A nanobody against dephospho-CoA kinase from Sebaldella

An arginine stood out on the target, dephospho-CoA kinase from Sebaldella, where a short loop ran into a helix. Its side chain offered both a charged tip and a long aliphatic stem to pack against. Every structure and outcome described here was computed, and none was measured.

Target sequence: MVLGITGGIATGKTAVSNILQEMGFDIIDMDIISREVIKLPEIIEMLTKEFGTDILNNGGIDRKKLRNAVFDSREKVDRLDSIMHPAIIKISKEKIKELKDMKKKLIVVVIPLLFEVNLEYLADKILLVAASREKQTERIIKRDNTNRTDAENIINSQMSLDEKRKKSDYIIENNGNLSELRRKVLEFLNNLNYTGENI

Starting nanobody: QVQLQESGGGLVQAGGSLRLSCAASGSIFTIDGVGWYRQAPGKQRELLASINSRGETVYADSVKDRFTISRDNAKNTVYLQINSLKPEDTAVYYCNSLIVTLFGFTVHYWGQGTQVTVSS

Computed backbone of the complex, before any changes:
Amino acid sequence: MVLGITGGIATGKTAVSNILQEMGFDIIDMDIISREVIKLPEIIEMLTKEFGTDILNNGGIDRKKLRNAVFDSREKVDRLDSIMHPAIIKISKEKIKELKDMKKKLIVVVIPLLFEVNLEYLADKILLVAASREKQTERIIKRDNTNRTDAENIINSQMSLDEKRKKSDYIIENNGNLSELRRKVLEFLNNLNYTGENI
Amino acid sequence: QVQLQESGGGLVQAGGSLRLSCAASGSIFTIDGVGWYRQAPGKQRELLASINSRGETVYADSVKDRFTISRDNAKNTVYLQINSLKPEDTAVYYCNSLIVTLFGFTVHYWGQGTQVTVSS
Repeated sequence: MVLGITGGIATGKTAVSNILQEMGFDIIDMDIISREVIKLPEIIEMLTKEFGTDILNNGGIDRKKLRNAVFDSREKVDRLDSIMHPAIIKISKEKIKELKDMKKKLIVVVIPLLFEVNLEYLADKILLVAASREKQTERIIKRDNTNRTDAENIINSQMSLDEKRKKSDYIIENNGNLSELRRKVLEFLNNLNYTGENI
Repeated sequence: QVQLQESGGGLVQAGGSLRLSCAASGSIFTIDGVGWYRQAPGKQRELLASINSRGETVYADSVKDRFTISRDNAKNTVYLQINSLKPEDTAVYYCNSLIVTLFGFTVHYWGQGTQVTVSS
């Protein structure tokens, strides 16, 4: 089974994937893949051809310089996405196939913007890591050293968690501490009959 | 290319009102935030209000009783109604579109700004 894990800003999606990794599951994480993809010679060549050599530092893509290169144009953001998105999906599908060929019973794929970019088709089931709006707000204020207005603005820039709850097969509400979250992850796996060995 | 054009600023007496407009071209009203900021001389730029594609709003506490943000999707325009103006509201007012890439970049696209001057 391919389990897609998604969430919202500051809901603790990374904490859930870390718990699953500690339990012995292989994690396919699209954020990690995106950082790997940007290092591929063919991707560096495509990005450099599109945005110029000013995005480079020591032969690799500098994230700040790349951001600055697309800063003033939606068309440039779209071109960046058109280069990166297909490569990320291709590598993600290859990794899923590798784990299927290894006969893994549970394949975990972490997909941060699963619904926003219409990636539901990659997964058989979707787990949402959610939190209350108050918990999201508190976590963003602390993480970014910002205020409530800015934190709420960022939350509102994404698809609502309530809409994501309606579209997800399973939900873990992460409103407590790490010990409580670990218990909820274990309960989730027990309800799916995926416990014990690295499957 | 997204272009943001602010209008509606000017000189106004204390207690007066203005309606600021932010007209946008391109696909500005996706999942991204659209908001109004201001910057007074010698101060940092501050978020006043924002509105998303679903019509959900956020207001800074300092202005929530006096300012109203709204959007007209047919015109690709966001408005800021600013009422009961005080001399401390004197600033350059900026429209902002928040562009979020699929790769973790948050990009702010700013308009040129419109001056609001409130005389006592």

That arginine was R74, with residues numbered sequentially along each chain rather than by an antibody scheme. In the starting model, the binder's CDR3 lay across the target from L66 to H85, including R74, while CDR2 met a second stretch from T149 to Q158. Each variant was made from the running best and compared with it.

1. The S27Y+F105L+V107T variant was predicted to bind far less tightly than the starting design. In the binder's CDR3, F105 had rested against target L66, R67 and L80, and V107 against target F71, while S27 in CDR1 only grazed target R74. The variant could not be placed reliably. Shrinking one hydrophobic side chain and making another polar may have undermined CDR3 packing.

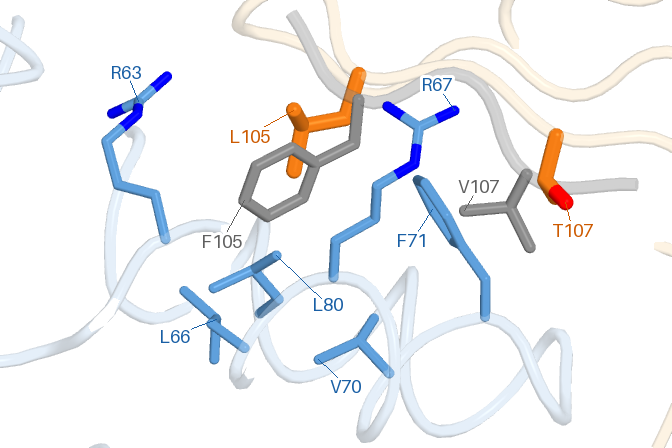
F105L and V107T near target L66, R67, F71 and L80, with old side chains gray, new ones orange and target residues blue. The close-ups each come from a single predicted structure, whose polar contacts are dashed; the discussion ignores those that don't recur across predictions.

2. With S50G+N52D, predicted binding was greatly weakened. Both CDR2 residues had made hydrogen bonds, S50 to target N153 and N52 to the backbone of target N156, and the variant had no dependable pose. Glycine lacks a hydroxyl and aspartate lacks the amide donor, so the loss of those bonds was a plausible cause.

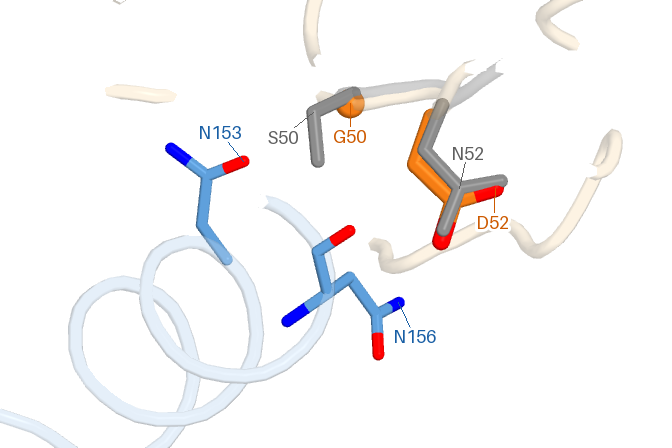
N52D and S50G beside target N153 and N156, with the variant laid onto the earlier design's pose.

3. For T57I+Y109W, the computed verdict was strongly unfavorable. Binder T57 in CDR2 had hardly reached target N156, whereas Y109, at the end of CDR3, leaned on target D72. No convincing complex emerged. The larger indole may have fitted poorly against that target loop, although its effect could not be separated from that of T57I.

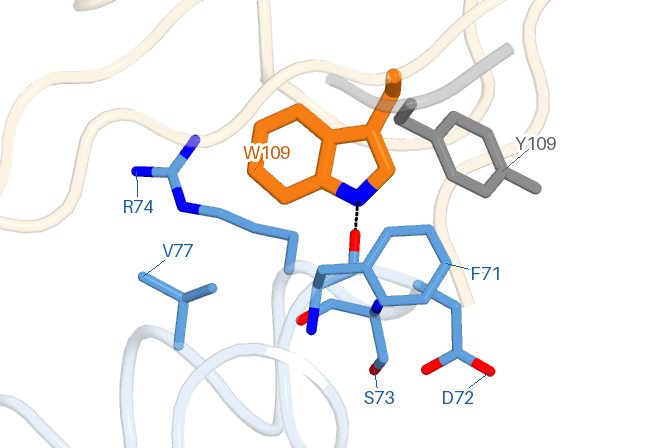
Y109W with target F71, D72, S73, R74 and V77.

4. R54H+I99F hindered binding in the prediction. In CDR2, position 54 traded a hydrogen bond to the backbone of target Q158 for one to target E163, and binder N52 lost its bond to the target N156 backbone. In CDR3, F99 lay against target R74 and V77 just as isoleucine had. The ring found no new partner, so perhaps nothing offset the disturbance in CDR2.

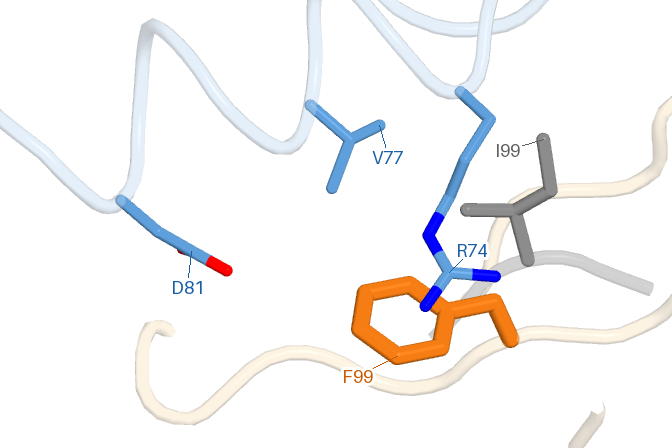
I99F beside target R74, V77 and D81.

5. R54Y+E56Q+F105Y was modelled as a large regression from the running best. Binder R54 had bonded to the target Q158 backbone, binder E56 had only brushed target N156, and binder F105 had sat among target L66, R67 and L80. A hydroxyl could be costly next to those leucines, but without a trustworthy pose that remained a guess.

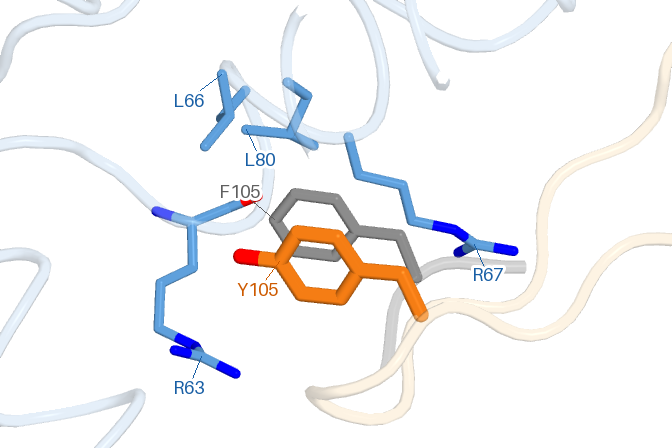
F105Y among target R63, L66, R67 and L80.

6. S50T+L102Y was computed to be unfavorable against the target. Binder S50 had hydrogen-bonded to target N153, and L102 in CDR3 had touched target H85. Both replacements added bulk at existing contacts, but the variant's placement was too uncertain to show whether either caused crowding.

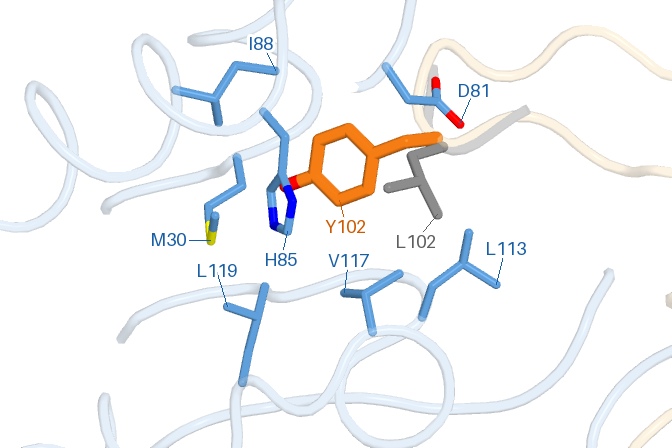
L102Y near target D81, H85, L113 and V117.

7. The R54N+F103P+Y109F variant was expected to bind less tightly than the running best. Binder N54 gave up the bond to target Q158, and binder F109 made no lasting contact. In CDR3, P103 left target L80 and M84 for D31, with a backbone hydrogen bond to target R63. New bonds from binder Y37 and S50 to target N153 and N156, respectively, apparently did not repay the losses. The starting design remained the running best.

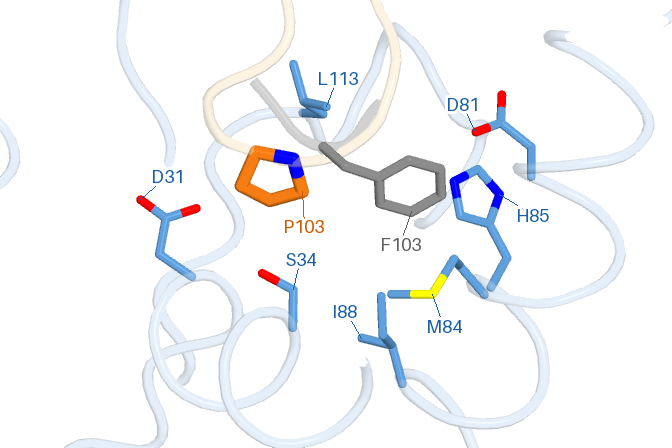
F103P with target D31, S34, M84 and I88.

8. With G33S+I99Y, predicted binding improved, and both replacements were carried forward. Binder Y99 kept the packing against target R74 and V77 and added a hydrogen bond to target D81, which the earlier phenylalanine had no hydroxyl to make. In CDR1, S33 settled against target S157, which glycine had scarcely reached, and bonded to target N153. Binder R54 and L98 also gained packing, on target M159 and N153 respectively. Either replacement could have supplied the gain.

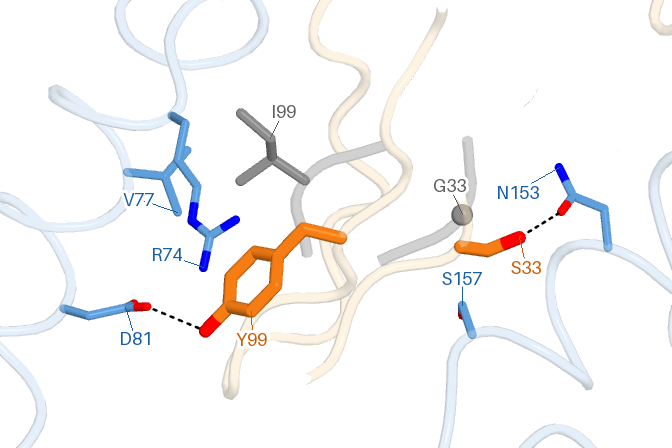
I99Y and G33S with target R74, V77, D81, N153 and S157.

9. For E56Q+F105L, the predicted verdict was unfavorable. Binder position 56 stayed at the fringe of target N156, and binder L105 met target R67 as phenylalanine had, so the direct contacts explained little. Nearby, binder F103 lost touch with target I88, hinting that the ring at 105 helped to seat the loop.

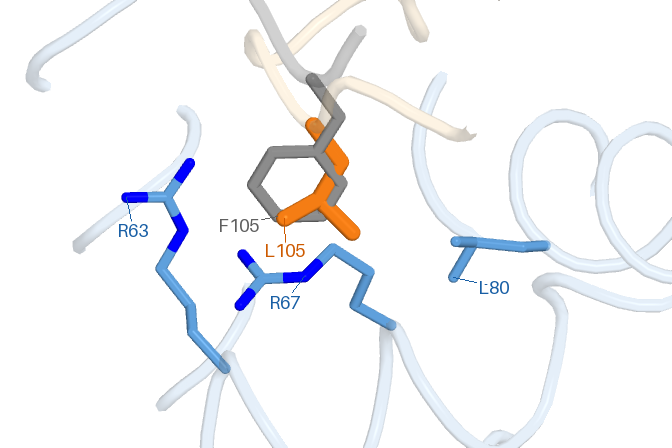
F105L beside target R63, R67 and L80.

10. I31K+V58N+F103I helped modelled binding and became the running best. K31 in CDR1 formed a salt bridge with target D78, and N58 in CDR2 left target T149 and E152 to hydrogen-bond with N156. Binder I103 kept target L80 and M84, released S34 and I88, and made a backbone bond to R63. The whole pose shifted: binder S50 switched from target N153 to N156, and framework Y37 bonded to target N153 as binder S33 let go of it. The benefit may have come from this reseating as a whole.

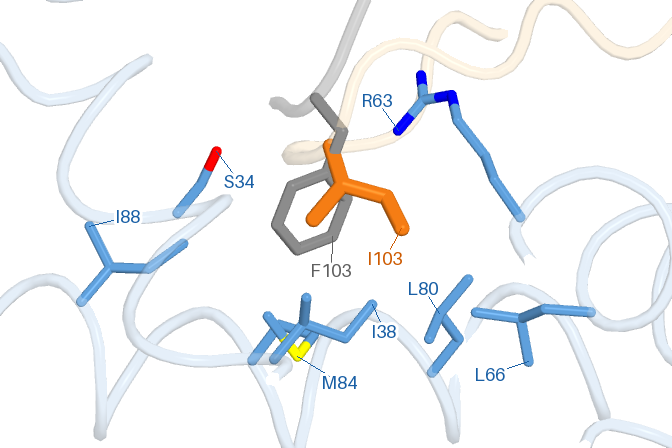
F103I among target S34, R63, L80, M84 and I88.

11. S33T+Y99V was a predicted regression from the running best. Binder T33 still lay against target S157, but binder V99 retained only target R74, losing V77 and the hydrogen bond to D81. Valine was probably too short to span that surface, and new bonds from binder R54 to the target backbone at S157 and Q158 did not rescue the design.

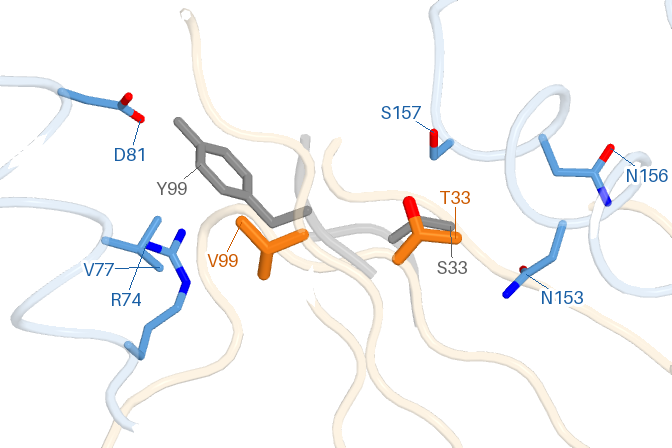
Y99V and S33T with target R74, V77, D81 and S157.

12. S50V+T106Q had essentially no computed effect and was not kept. Binder V50 replaced a hydrogen bond to target N156 with packing on the same residue. In CDR3, position 106 lost its backbone bond to target R67 and came against target I154. The new packing may have balanced the lost bonds, or the replacements may have offset each other.

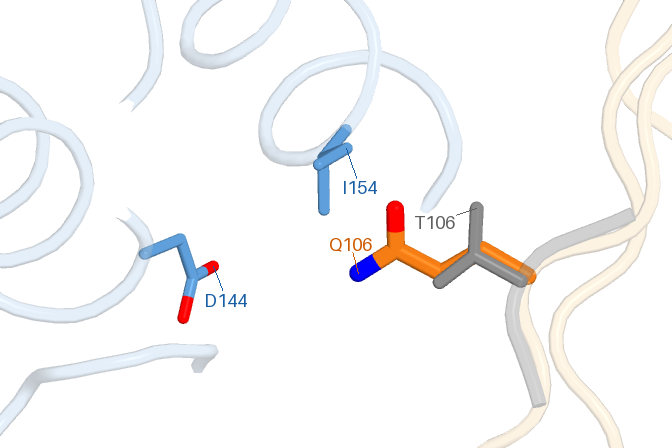
T106Q near target D144 and I154.

13. The Y99D+Y109R variant was predicted to bind far less tightly than the running best. Binder D99 formed a salt bridge with target R74 but surrendered the tyrosine's packing and its bond to target D81. Binder Y109 had lain against target D72 and R74 and bonded to the backbone of F71 and R74, whereas arginine merely touched F71. A charge pair seemed a poor substitute for the tyrosines around the target's arginine.

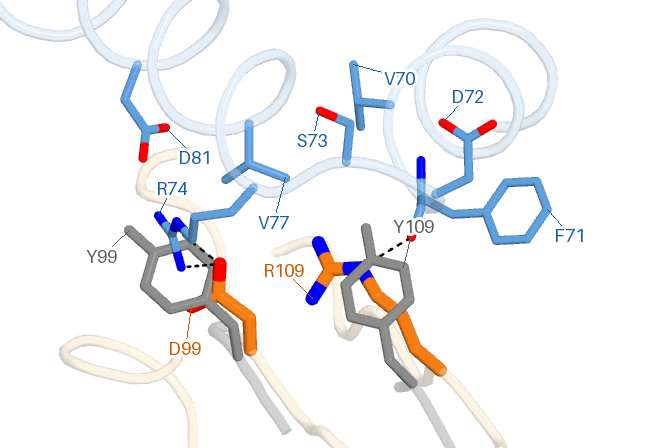
Y109R and Y99D with target F71, D72, R74, V77 and D81.

14. With R54F+H108Q, computed binding improved, and the pair was carried forward. Binder R54 had rested on target M159 with its positive charge close to target K167. Phenylalanine kept the methionine contact, removed that likely repulsion and added packing against target E116. Position 108 in CDR3 only skimmed target N153 before and after, so R54F was the likelier contributor, though it was not tested alone.

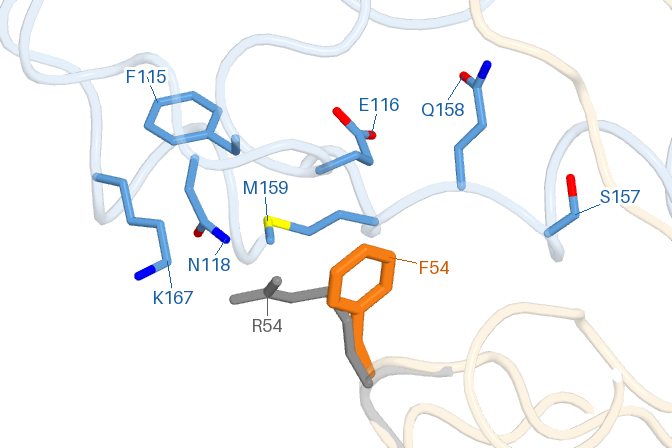
R54F among target E116, Q158, M159 and K167.

15. For S27T+N52L+V100L, the modelled verdict was strongly unfavorable. Binder L52 stayed against target S157 but could not reproduce asparagine's bonds to the backbone of N156 and Q158. Its CDR2 neighbours suffered too, S50 losing its bond to target N156 and F54 its contact with target E116. Binder T27 kept a bond to target D78 while leaving R74, and L100 in CDR3 reached target L113. The loosened CDR2 looked like the main cost.

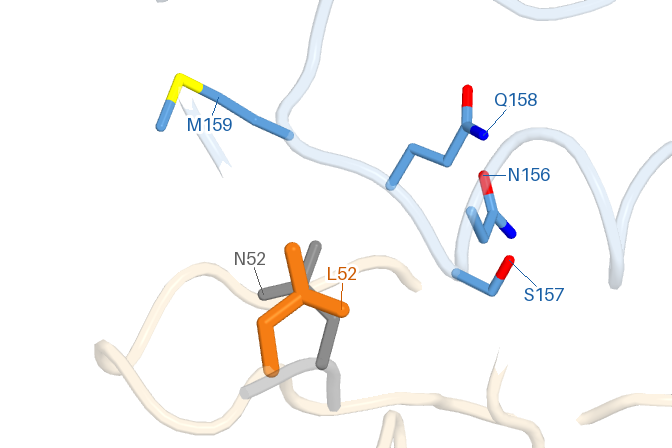
N52L beside target N156, S157, Q158 and M159.

16. N52Q+L102Y+Y109L severely hindered predicted binding. Binder Q52 preserved the bonds to the target backbone but no longer lay on target S157, and binder S50 again lost its bond to target N156. Binder Y102 kept leucine's contacts and added target V117. Binder L109 still touched target D72 and R74 but lacked the tyrosine's hydrogen bonds. Although framework Q3 picked up bonds to that stretch of backbone, the losses around binder positions 52 and 109 probably dominated.

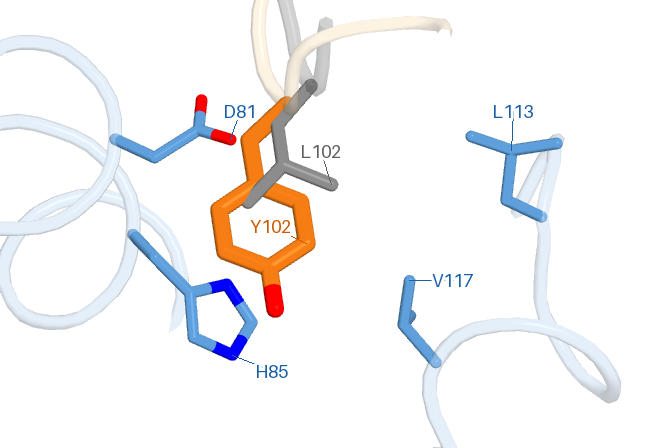
L102Y with target D81, H85, L113 and V117.

17. F54W+L102S brought no appreciable predicted change from the running best and was not adopted. Binder W54 kept target E116 and M159 and added Q158. Binder S102 retained the backbone bond to target D81 and the contact with H85, exchanging its packing on D81 for a side-chain hydrogen bond. Both positions seemed to allow some change in size.

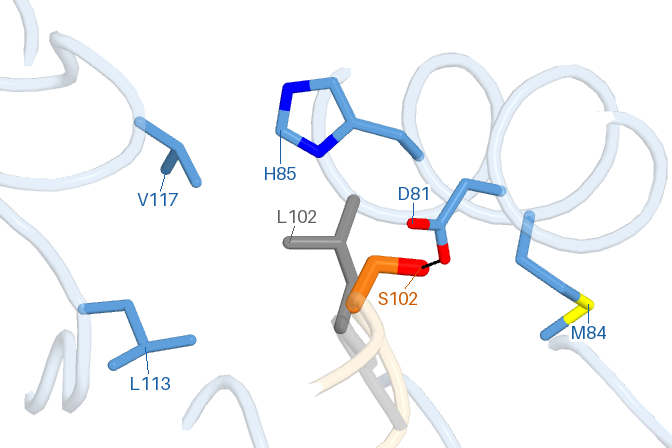
L102S near target D81, M84 and H85.

The best design overall was variant 14, which carried I31K+G33S+R54F+V58N+I99Y+F103I+H108Q relative to the start. Its interface was modelled with confidence, and its predicted binding was far better than that of the starting nanobody.

Final sequence: QVQLQESGGGLVQAGGSLRLSCAASGSIFTKDSVGWYRQAPGKQRELLASINSFGETNYADSVKDRFTISRDNAKNTVYLQINSLKPEDTAVYYCNSLYVTLIGFTVQYWGQGTQVTVSS

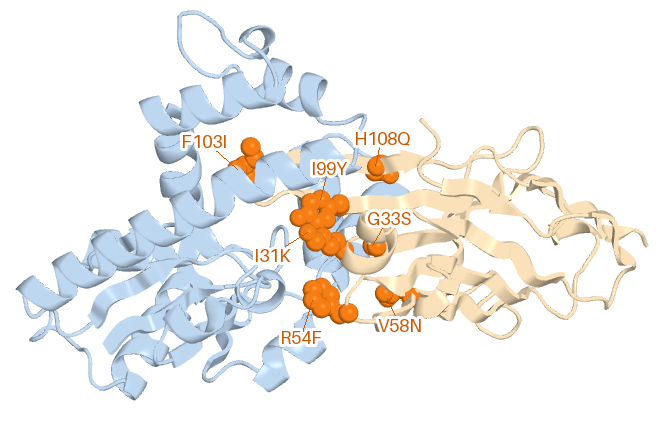
The final complex, with the target pale blue, the binder pale orange and side chains that differ from the start as orange spheres.

Taken together, the predictions favored a binder that surrounded target R74 with side chains able both to pack and to hydrogen-bond. Tyrosine suited binder position 99, where it reached target D81, and position 109, where it bonded to the target backbone. Along the neighbouring helices, the models favored hydrophobic residues, with binder I103 on target L80 and M84 and binder F105 on target R63, L66, R67 and L80. Binder position 102 accepted leucine or serine.

On the second stretch, the predictions favored compact polar residues in the binder, namely S33, S50, N58 and especially N52, facing target N156 to Q158, with framework Y37 bonded to target N153. In the later pose, phenylalanine or tryptophan suited binder position 54 against target E116 and M159, although tyrosine there had belonged to an early losing variant. Binder K31 and Q108 were carried along but were not among the final model's main contacts.

Because replacements always came in groups, the warnings were inferences. The predictions argued against replacing binder N52, F105 or Y109, against a short side chain at 99, and more tentatively against tyrosine at 102 or a positive charge at 54 near target K167.